The surface this binder covers is a helical stretch of the target, together with nearby loops and strands. The target is a betaproteobacterial protein with an FMN-binding domain of the pyridoxamine 5'-phosphate oxidase Alr4036 family, and the binder is a 68-residue, three-helix miniprotein. All structures and binding changes here are computed, and none has been confirmed by measurement.

Target: MSHSPPTDQPTHARVWEELQCATQDREHEWRTPVLATTGADGSVQARTVVLRRADGEAQALTFYTDSRSPKVAQLRAAPSASLVFWSRRLNWQLRVQAAFSVQVSGPQVDAAWLAVSTSATAAADYLGAGAPGARLSDGCVAAGDRHHLAILTARVQSMDWLELSADGHRRGRLSASGVDWLVP

Starting binder: QREFLRRAVRVLRRGLRRNPNDSLIRRLYERARARLRAAGGDDDDDDADEDVELDEDTAQRIYEALMQ

Predicted structure:
Amino acid sequence: MSHSPPTDQPTHARVWEELQCATQDREHEWRTPVLATTGADGSVQARTVVLRRADGEAQALTFYTDSRSPKVAQLRAAPSASLVFWSRRLNWQLRVQAAFSVQVSGPQVDAAWLAVSTSATAAADYLGAGAPGARLSDGCVAAGDRHHLAILTARVQSMDWLELSADGHRRGRLSASGVDWLVP
Amino acid sequence: QREFLRRAVRVLRRGLRRNPNDSLIRRLYERARARLRAAGGDDDDDDADEDVELDEDTAQRIYEALMQ
Repeated sequence: MSHSPPTDQPTHARVWEELQCATQDREHEWRTPVLATTGADGSVQARTVVLRRADGEAQALTFYTDSRSPKVAQLRAAPSASLVFWSRRLNWQLRVQAAFSVQVSGPQVDAAWLAVSTSATAAADYLGAGAPGARLSDGCVAAGDRHHLAILTARVQSMDWLELSADGHRRGRLSASGVDWLVP
Repeated sequence: QREFLRRAVRVLRRGLRRNPNDSLIRRLYERARARLRAAGGDDDDDDADEDVELDEDTAQRIYEALMQ
């Protein structure tokens, strides 16, 4: 049996593999990271989002949201934002800095809506109901005839990976060119 | 071609049942039905897997085929 020392490439590749797995496995904890954005008042605001695609070649992560949600306006005004992934199964924390872009219309948005709307779990939140966070008492009457799905694309700028272990924690900054090992 | 269009019609019909007022799904459904009829197909074939989930890559292919 061959013993290979750990290399920067297997750790980076395994992180992207786990991100891809999270898009296919509803039980994977990395499916629901926290997205932190900058509000108009300079405050930091955070919420859970659902990872829809992970493209290691493009270094991009994709999320869907309601185009009327405050996070959309926030990301348009301040595209630099952070994601935090945590997995108890892996004992991994992944912190991602990314530049976000937002698509609220066009063929990719329409195709994303087609995929979501044909599933049993399609949410009425993307159709005609009141904007997320609006007061319920203000009369959100009926779904309109168009969806409000928006695509968020995170272009990854850096990844800070932390593995917790009783035998010693490991921490590294990951990139396509390798790992910059850090003090845990 | 006909089998792809039959699949598209089934998926879009399911989408319309779930989102009856959606104008995009209705337009795609009408286009898929029209193309299936032009290809000699029958849009009454609905016994297949109505509960099958549509992945995003297949959804993209359906959208591109019908909106060209």

Each variant is built on and compared with the reference, the best design so far. Edits are always to the binder, and target residues are identified as such.

Q60M changes a helix 3 glutamine that rests against target A111. The variant is predicted to gain affinity and becomes the reference. Methionine keeps that contact and reaches target Q108, although binder Y63 slips off A111. A flexible, nonpolar side chain probably suits the alanine's methyl group better than an amide does.

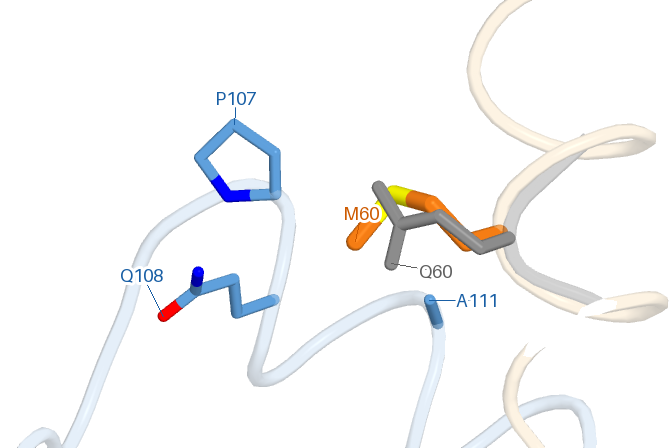
Q60M beside target P107, Q108 and A111, with the old side chain gray, the new one orange and target residues blue. Here and below, any dashes link polar atoms that lie close in one sampled model; a bond that most other predictions lack is treated as absent in the text.

R18S, D55E and Y63F come together. In helix 1, R18 hydrogen-bonds to the backbone of target T118 and S119. Loop residue D55 grazes target A115, while Y63 lies against target P107 and D110 and hydrogen-bonds to the latter. The computed effect on binding is neutral, and the reference stands. S18 bonds to the backbone of target S117, E55 stays peripheral, and F63 retains only its packing on D110. New packing elsewhere, on target L114 and T118, may offset the losses.

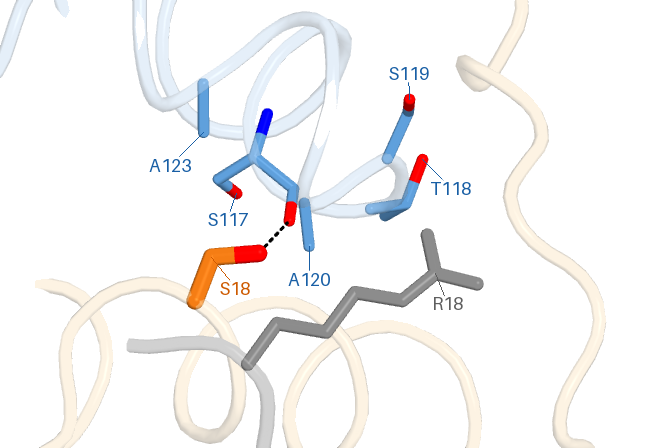
R18S with target S117, T118, S119 and A120.

The next variant combines L24N, D57Y and Y63L. L24, in helix 2, leans on target D110; D57, in helix 3, forms a salt bridge with target R53; and Y63 also engages D110. Predicted binding deteriorates sharply, and no reliable pose emerges. Lost packing, a lost charge pair or a lost aromatic ring could each be responsible.

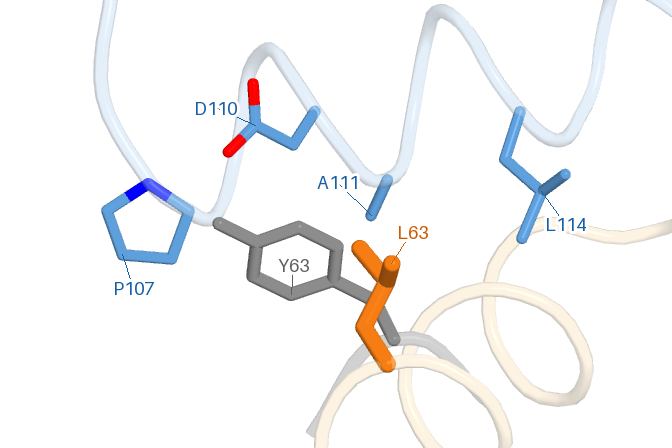
Y63L with target P107, D110, A111 and L114.

L24Y alters the leucine against target D110 on its own. This variant is expected to lose much of its affinity, and its placement on the target is uncertain. The position may have too little room for a tyrosine ring.

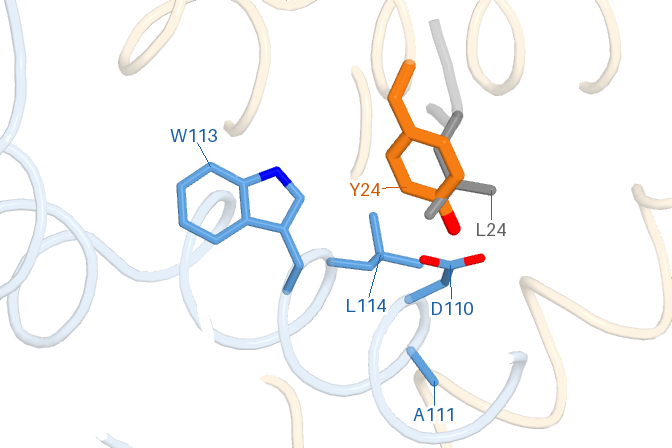
L24Y with target D110, A111, W113 and L114.

L28Q replaces a helix 2 leucine that only brushes target L114. The modelled effect is strongly unfavorable for binding, with no dependable complex. So slight a contact hardly explains this, but the leucine may support the binder's own hydrophobic core, where an amide would be poorly accommodated.

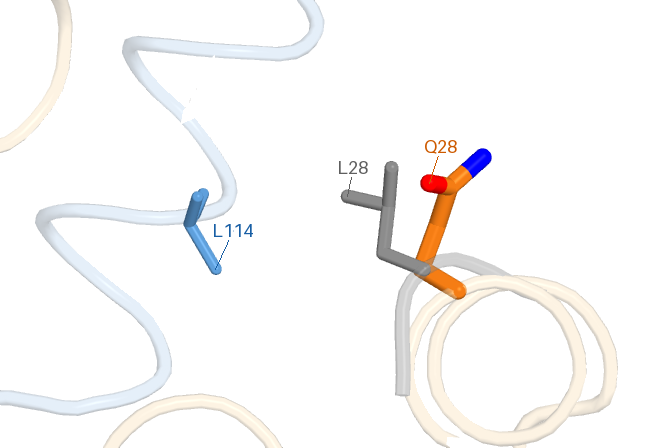
L28Q near target L114, with the variant laid onto the reference pose.

L12M concerns a helix 1 leucine, also at the fringe of target L114. Predicted binding remains comparable, so the reference is kept. Methionine makes the same glancing contact, while binder L28 settles onto L114 and binder E56 pairs with target R53. The exchange is presumably tolerated because it preserves nonpolar character and approximate size.

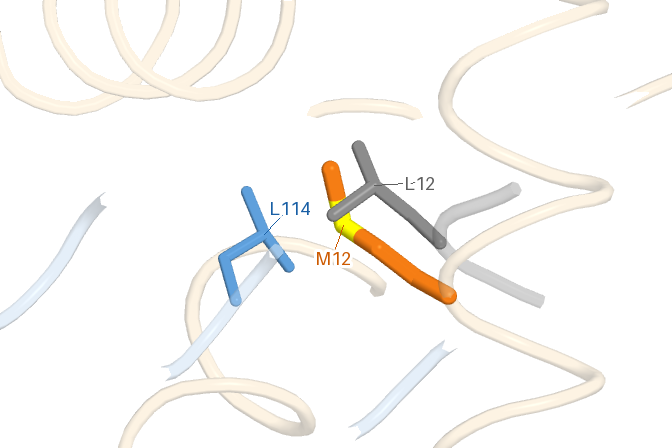
L12M near target L114.

D22L edits the loop after helix 1, where the aspartate both touches and hydrogen-bonds to target W113. The variant is predicted to lose affinity. Leucine packs against target W113 and L127, but it cannot accept a hydrogen bond from the indole NH. The added nonpolar contact apparently does not repay that loss.

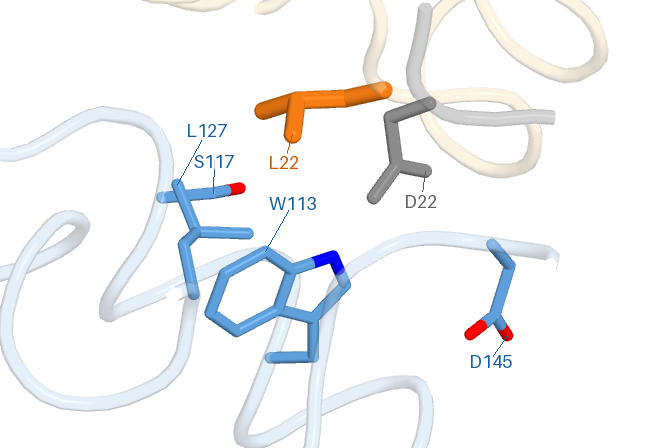
D22L with target W113, S117, L127 and D145.

R14Q, R18K and L28K replace both helix 1 arginines that bond to the backbone around target T118, along with the leucine near target L114. The computed effect on binding is severely unfavorable, and the pose is unresolved. Given the result of L28Q, a charge at position 28 is a plausible cause, though the arginine edits may contribute.

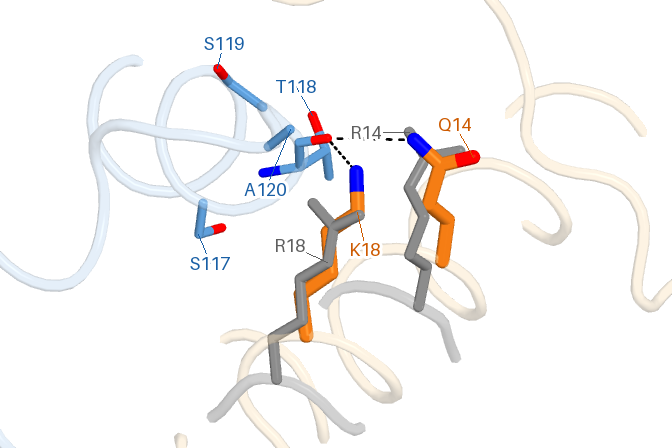
R14Q and R18K with target S117, T118, S119 and A120.

E53Q lies in the long loop before helix 3, at a glutamate with no stable target contact in the reference. Predicted binding improves, and the edit is carried forward. Glutamine hydrogen-bonds to target R52 and packs against target V116 and A122, while binder R14, R18 and D51 gain contacts at target T118 and S119. Better seating of the loop seems the likely reason, although it need not depend on removing the charge.

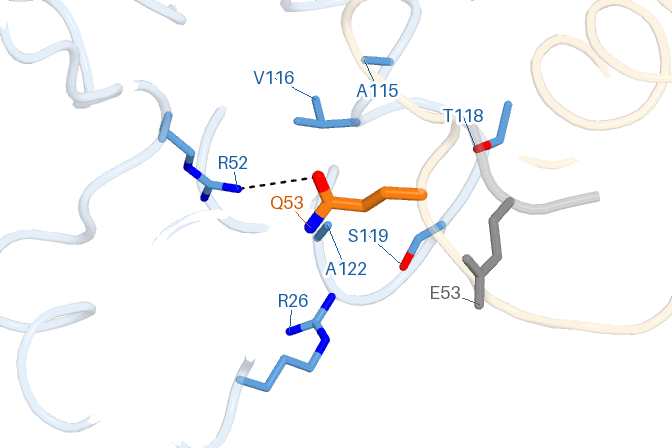
E53Q with target R52, V116 and A122 among its neighbors, the old binder laid onto the new pose.

L54V changes the adjacent leucine, which rests on target A115 and uses its backbone to hydrogen-bond with target A115 and T118. The variant is expected to lose affinity. Valine still touches A115, but those bonds disappear, as do bonds from binder N19 and D51. Branching close to the main chain may disfavor the loop conformation that aligns them.

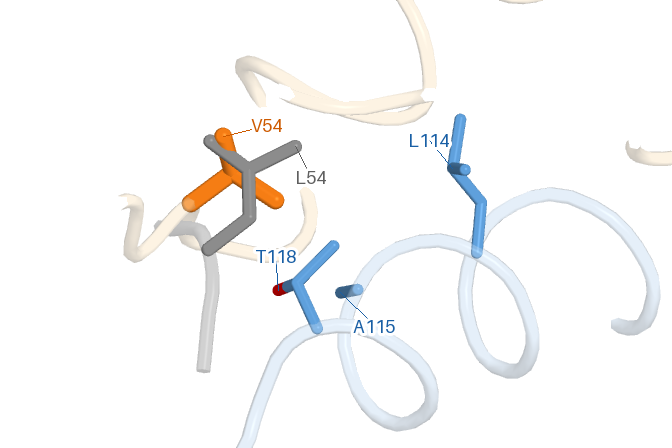
L54V with target L114, A115 and T118.

L24I, D51L and V52K are introduced together. L24 contacts target D110, loop residue D51 makes a web of hydrogen bonds with target S119, A120 and T121, and the backbone of V52 bonds to target T118. The modelled effect is very unfavorable for binding, leaving no credible pose. Leucine cannot supply the aspartate's side-chain bonds, but the other edits could be equally disruptive.

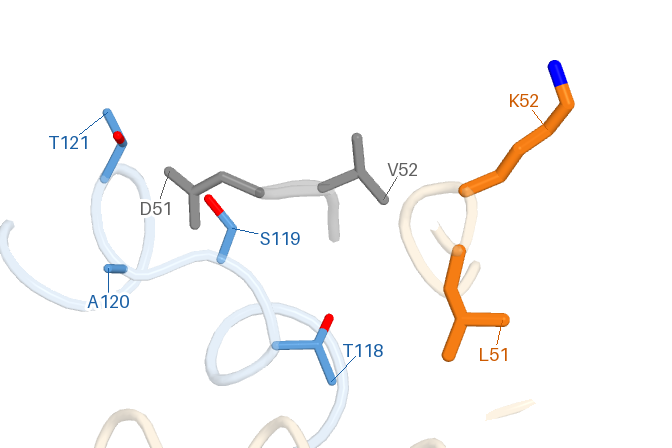
D51L and V52K with target T118, S119, A120 and T121, the variant laid onto the reference pose.

D51G removes just the aspartate side chain from the network at target S119 to T121. Predicted binding deteriorates. Glycine holds no lasting contact, and binder V52 loses its bond to target T118. The carboxylate probably pins the loop to the target's hydroxyl and backbone NH groups, and glycine's flexibility may loosen it further.

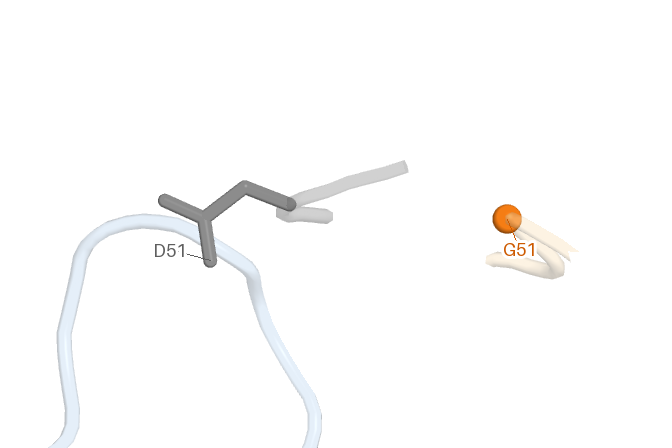
D51G, with the old binder laid onto the new pose and no target residue close enough to be drawn.

E56D shortens a helix 3 glutamate that lies against target Y64 and hydrogen-bonds to it. The variant is predicted to lose affinity. Aspartate keeps the bond but gives up the packing, and binder D51 loses its packing on target A120. Since the charge is unchanged, the extra methylene's reach appears to matter.

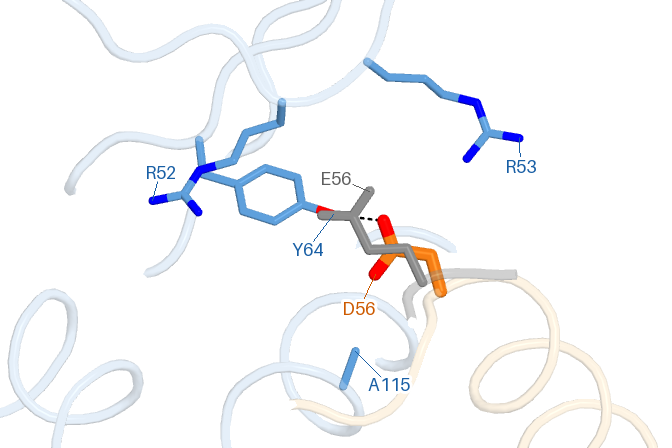
E56D with target R52, R53, Y64 and A115.

G15A adds a methyl group to helix 1, where glycine only skims target S117 and T118. The computed effect is favorable for binding, and this variant becomes the reference. Alanine packs against both residues, though binder N21 and D51 each give up a contact. The methyl likely fills a small gap, and alanine also tends to stabilize helices.

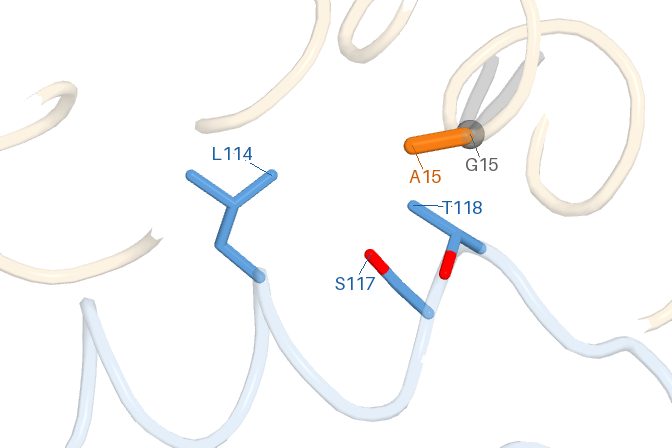
G15A with target L114, S117 and T118.

R7H, R18F and Q53E form the next variant. R7, in helix 1, has no persistent target contact. R18 lies across target T118, S119 and A120, bonding to the T118 backbone, and Q53 meets target R52, V116 and A122. Predicted binding improves, and all three edits are adopted. H7 remains uninvolved, F18 covers the same patch as arginine, and binder R14 now bonds to the T118 backbone. The restored E53 keeps glutamine's packing and forms a salt bridge with target R52. That pairing may help, suggesting that the loop's placement matters more than neutrality here, but no edit can be credited individually.

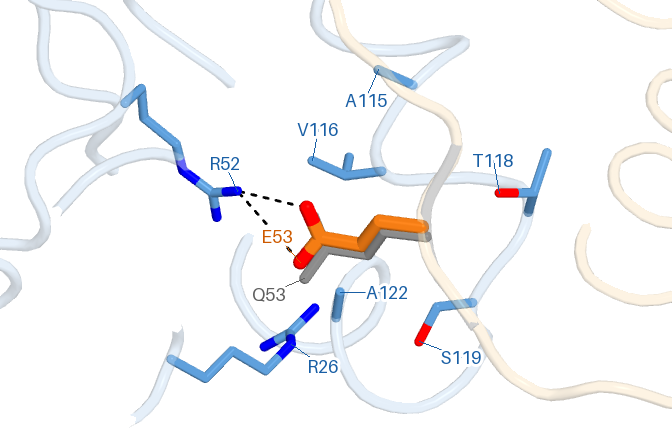
Q53E with target R52, V116 and A122 among the surrounding residues.

F18N exchanges the ring covering target T118 to A120 for a small amide. The variant is expected to keep about the same affinity, and the reference stays. Asparagine bonds to the backbone of target S117 and T118 and touches A120, while binder N19 loses its own bond to S117. Polar bonding and aromatic packing seem roughly interchangeable here.

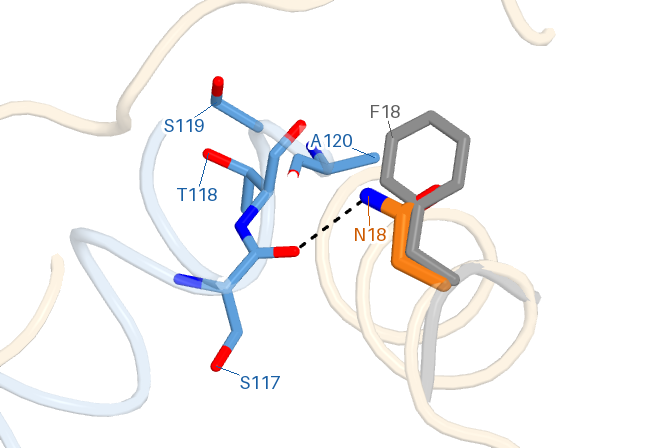
F18N with target S117, T118, S119 and A120.

The best design overall carries R7H, G15A, R18F and Q60M, with position 53 back at glutamate. It has a confidently modelled interface and is predicted to bind far better than the starting binder.

Final binder: QREFLRHAVRVLRRALRFNPNDSLIRRLYERARARLRAAGGDDDDDDADEDVELDEDTAMRIYEALMQ

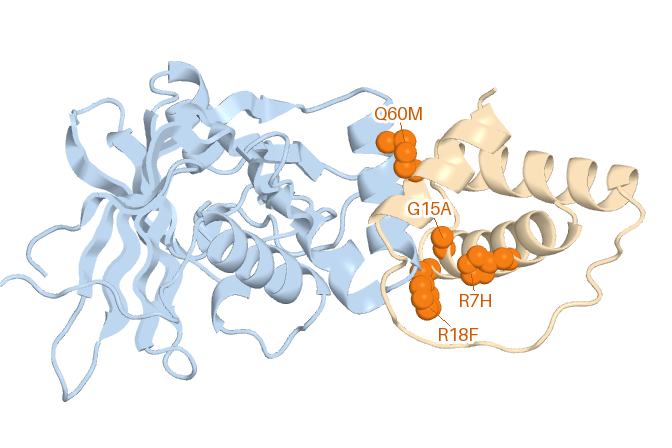
The whole final complex, with the target pale blue, the binder pale orange and side chains that differ from the start as orange spheres.

The predictions favor a binder that lays nonpolar side chains along the target's helical stretch and secures them with polar contacts. Methionine suits position 60 against target Q108 and A111, alanine suits position 15 against target S117 and T118, and binder L12, A59 and I62 gather around target L114. Binder D22 supplies an acceptor for target W113. In the long loop, the favored residues are D51 for target S119 to T121, glutamate or glutamine at 53 for target R52, and L54 to maintain the backbone bonds. Helix 3 presents E56 and D57 to target R52, Y64 and R53, and Y63 to target D110.

Positions 12 and 18 allow some choice. The predictions argue against a bulky ring at 24, a polar residue at 28, a purely nonpolar one at 22, valine at 54, and shortening the acidic side chains at 51 and 56.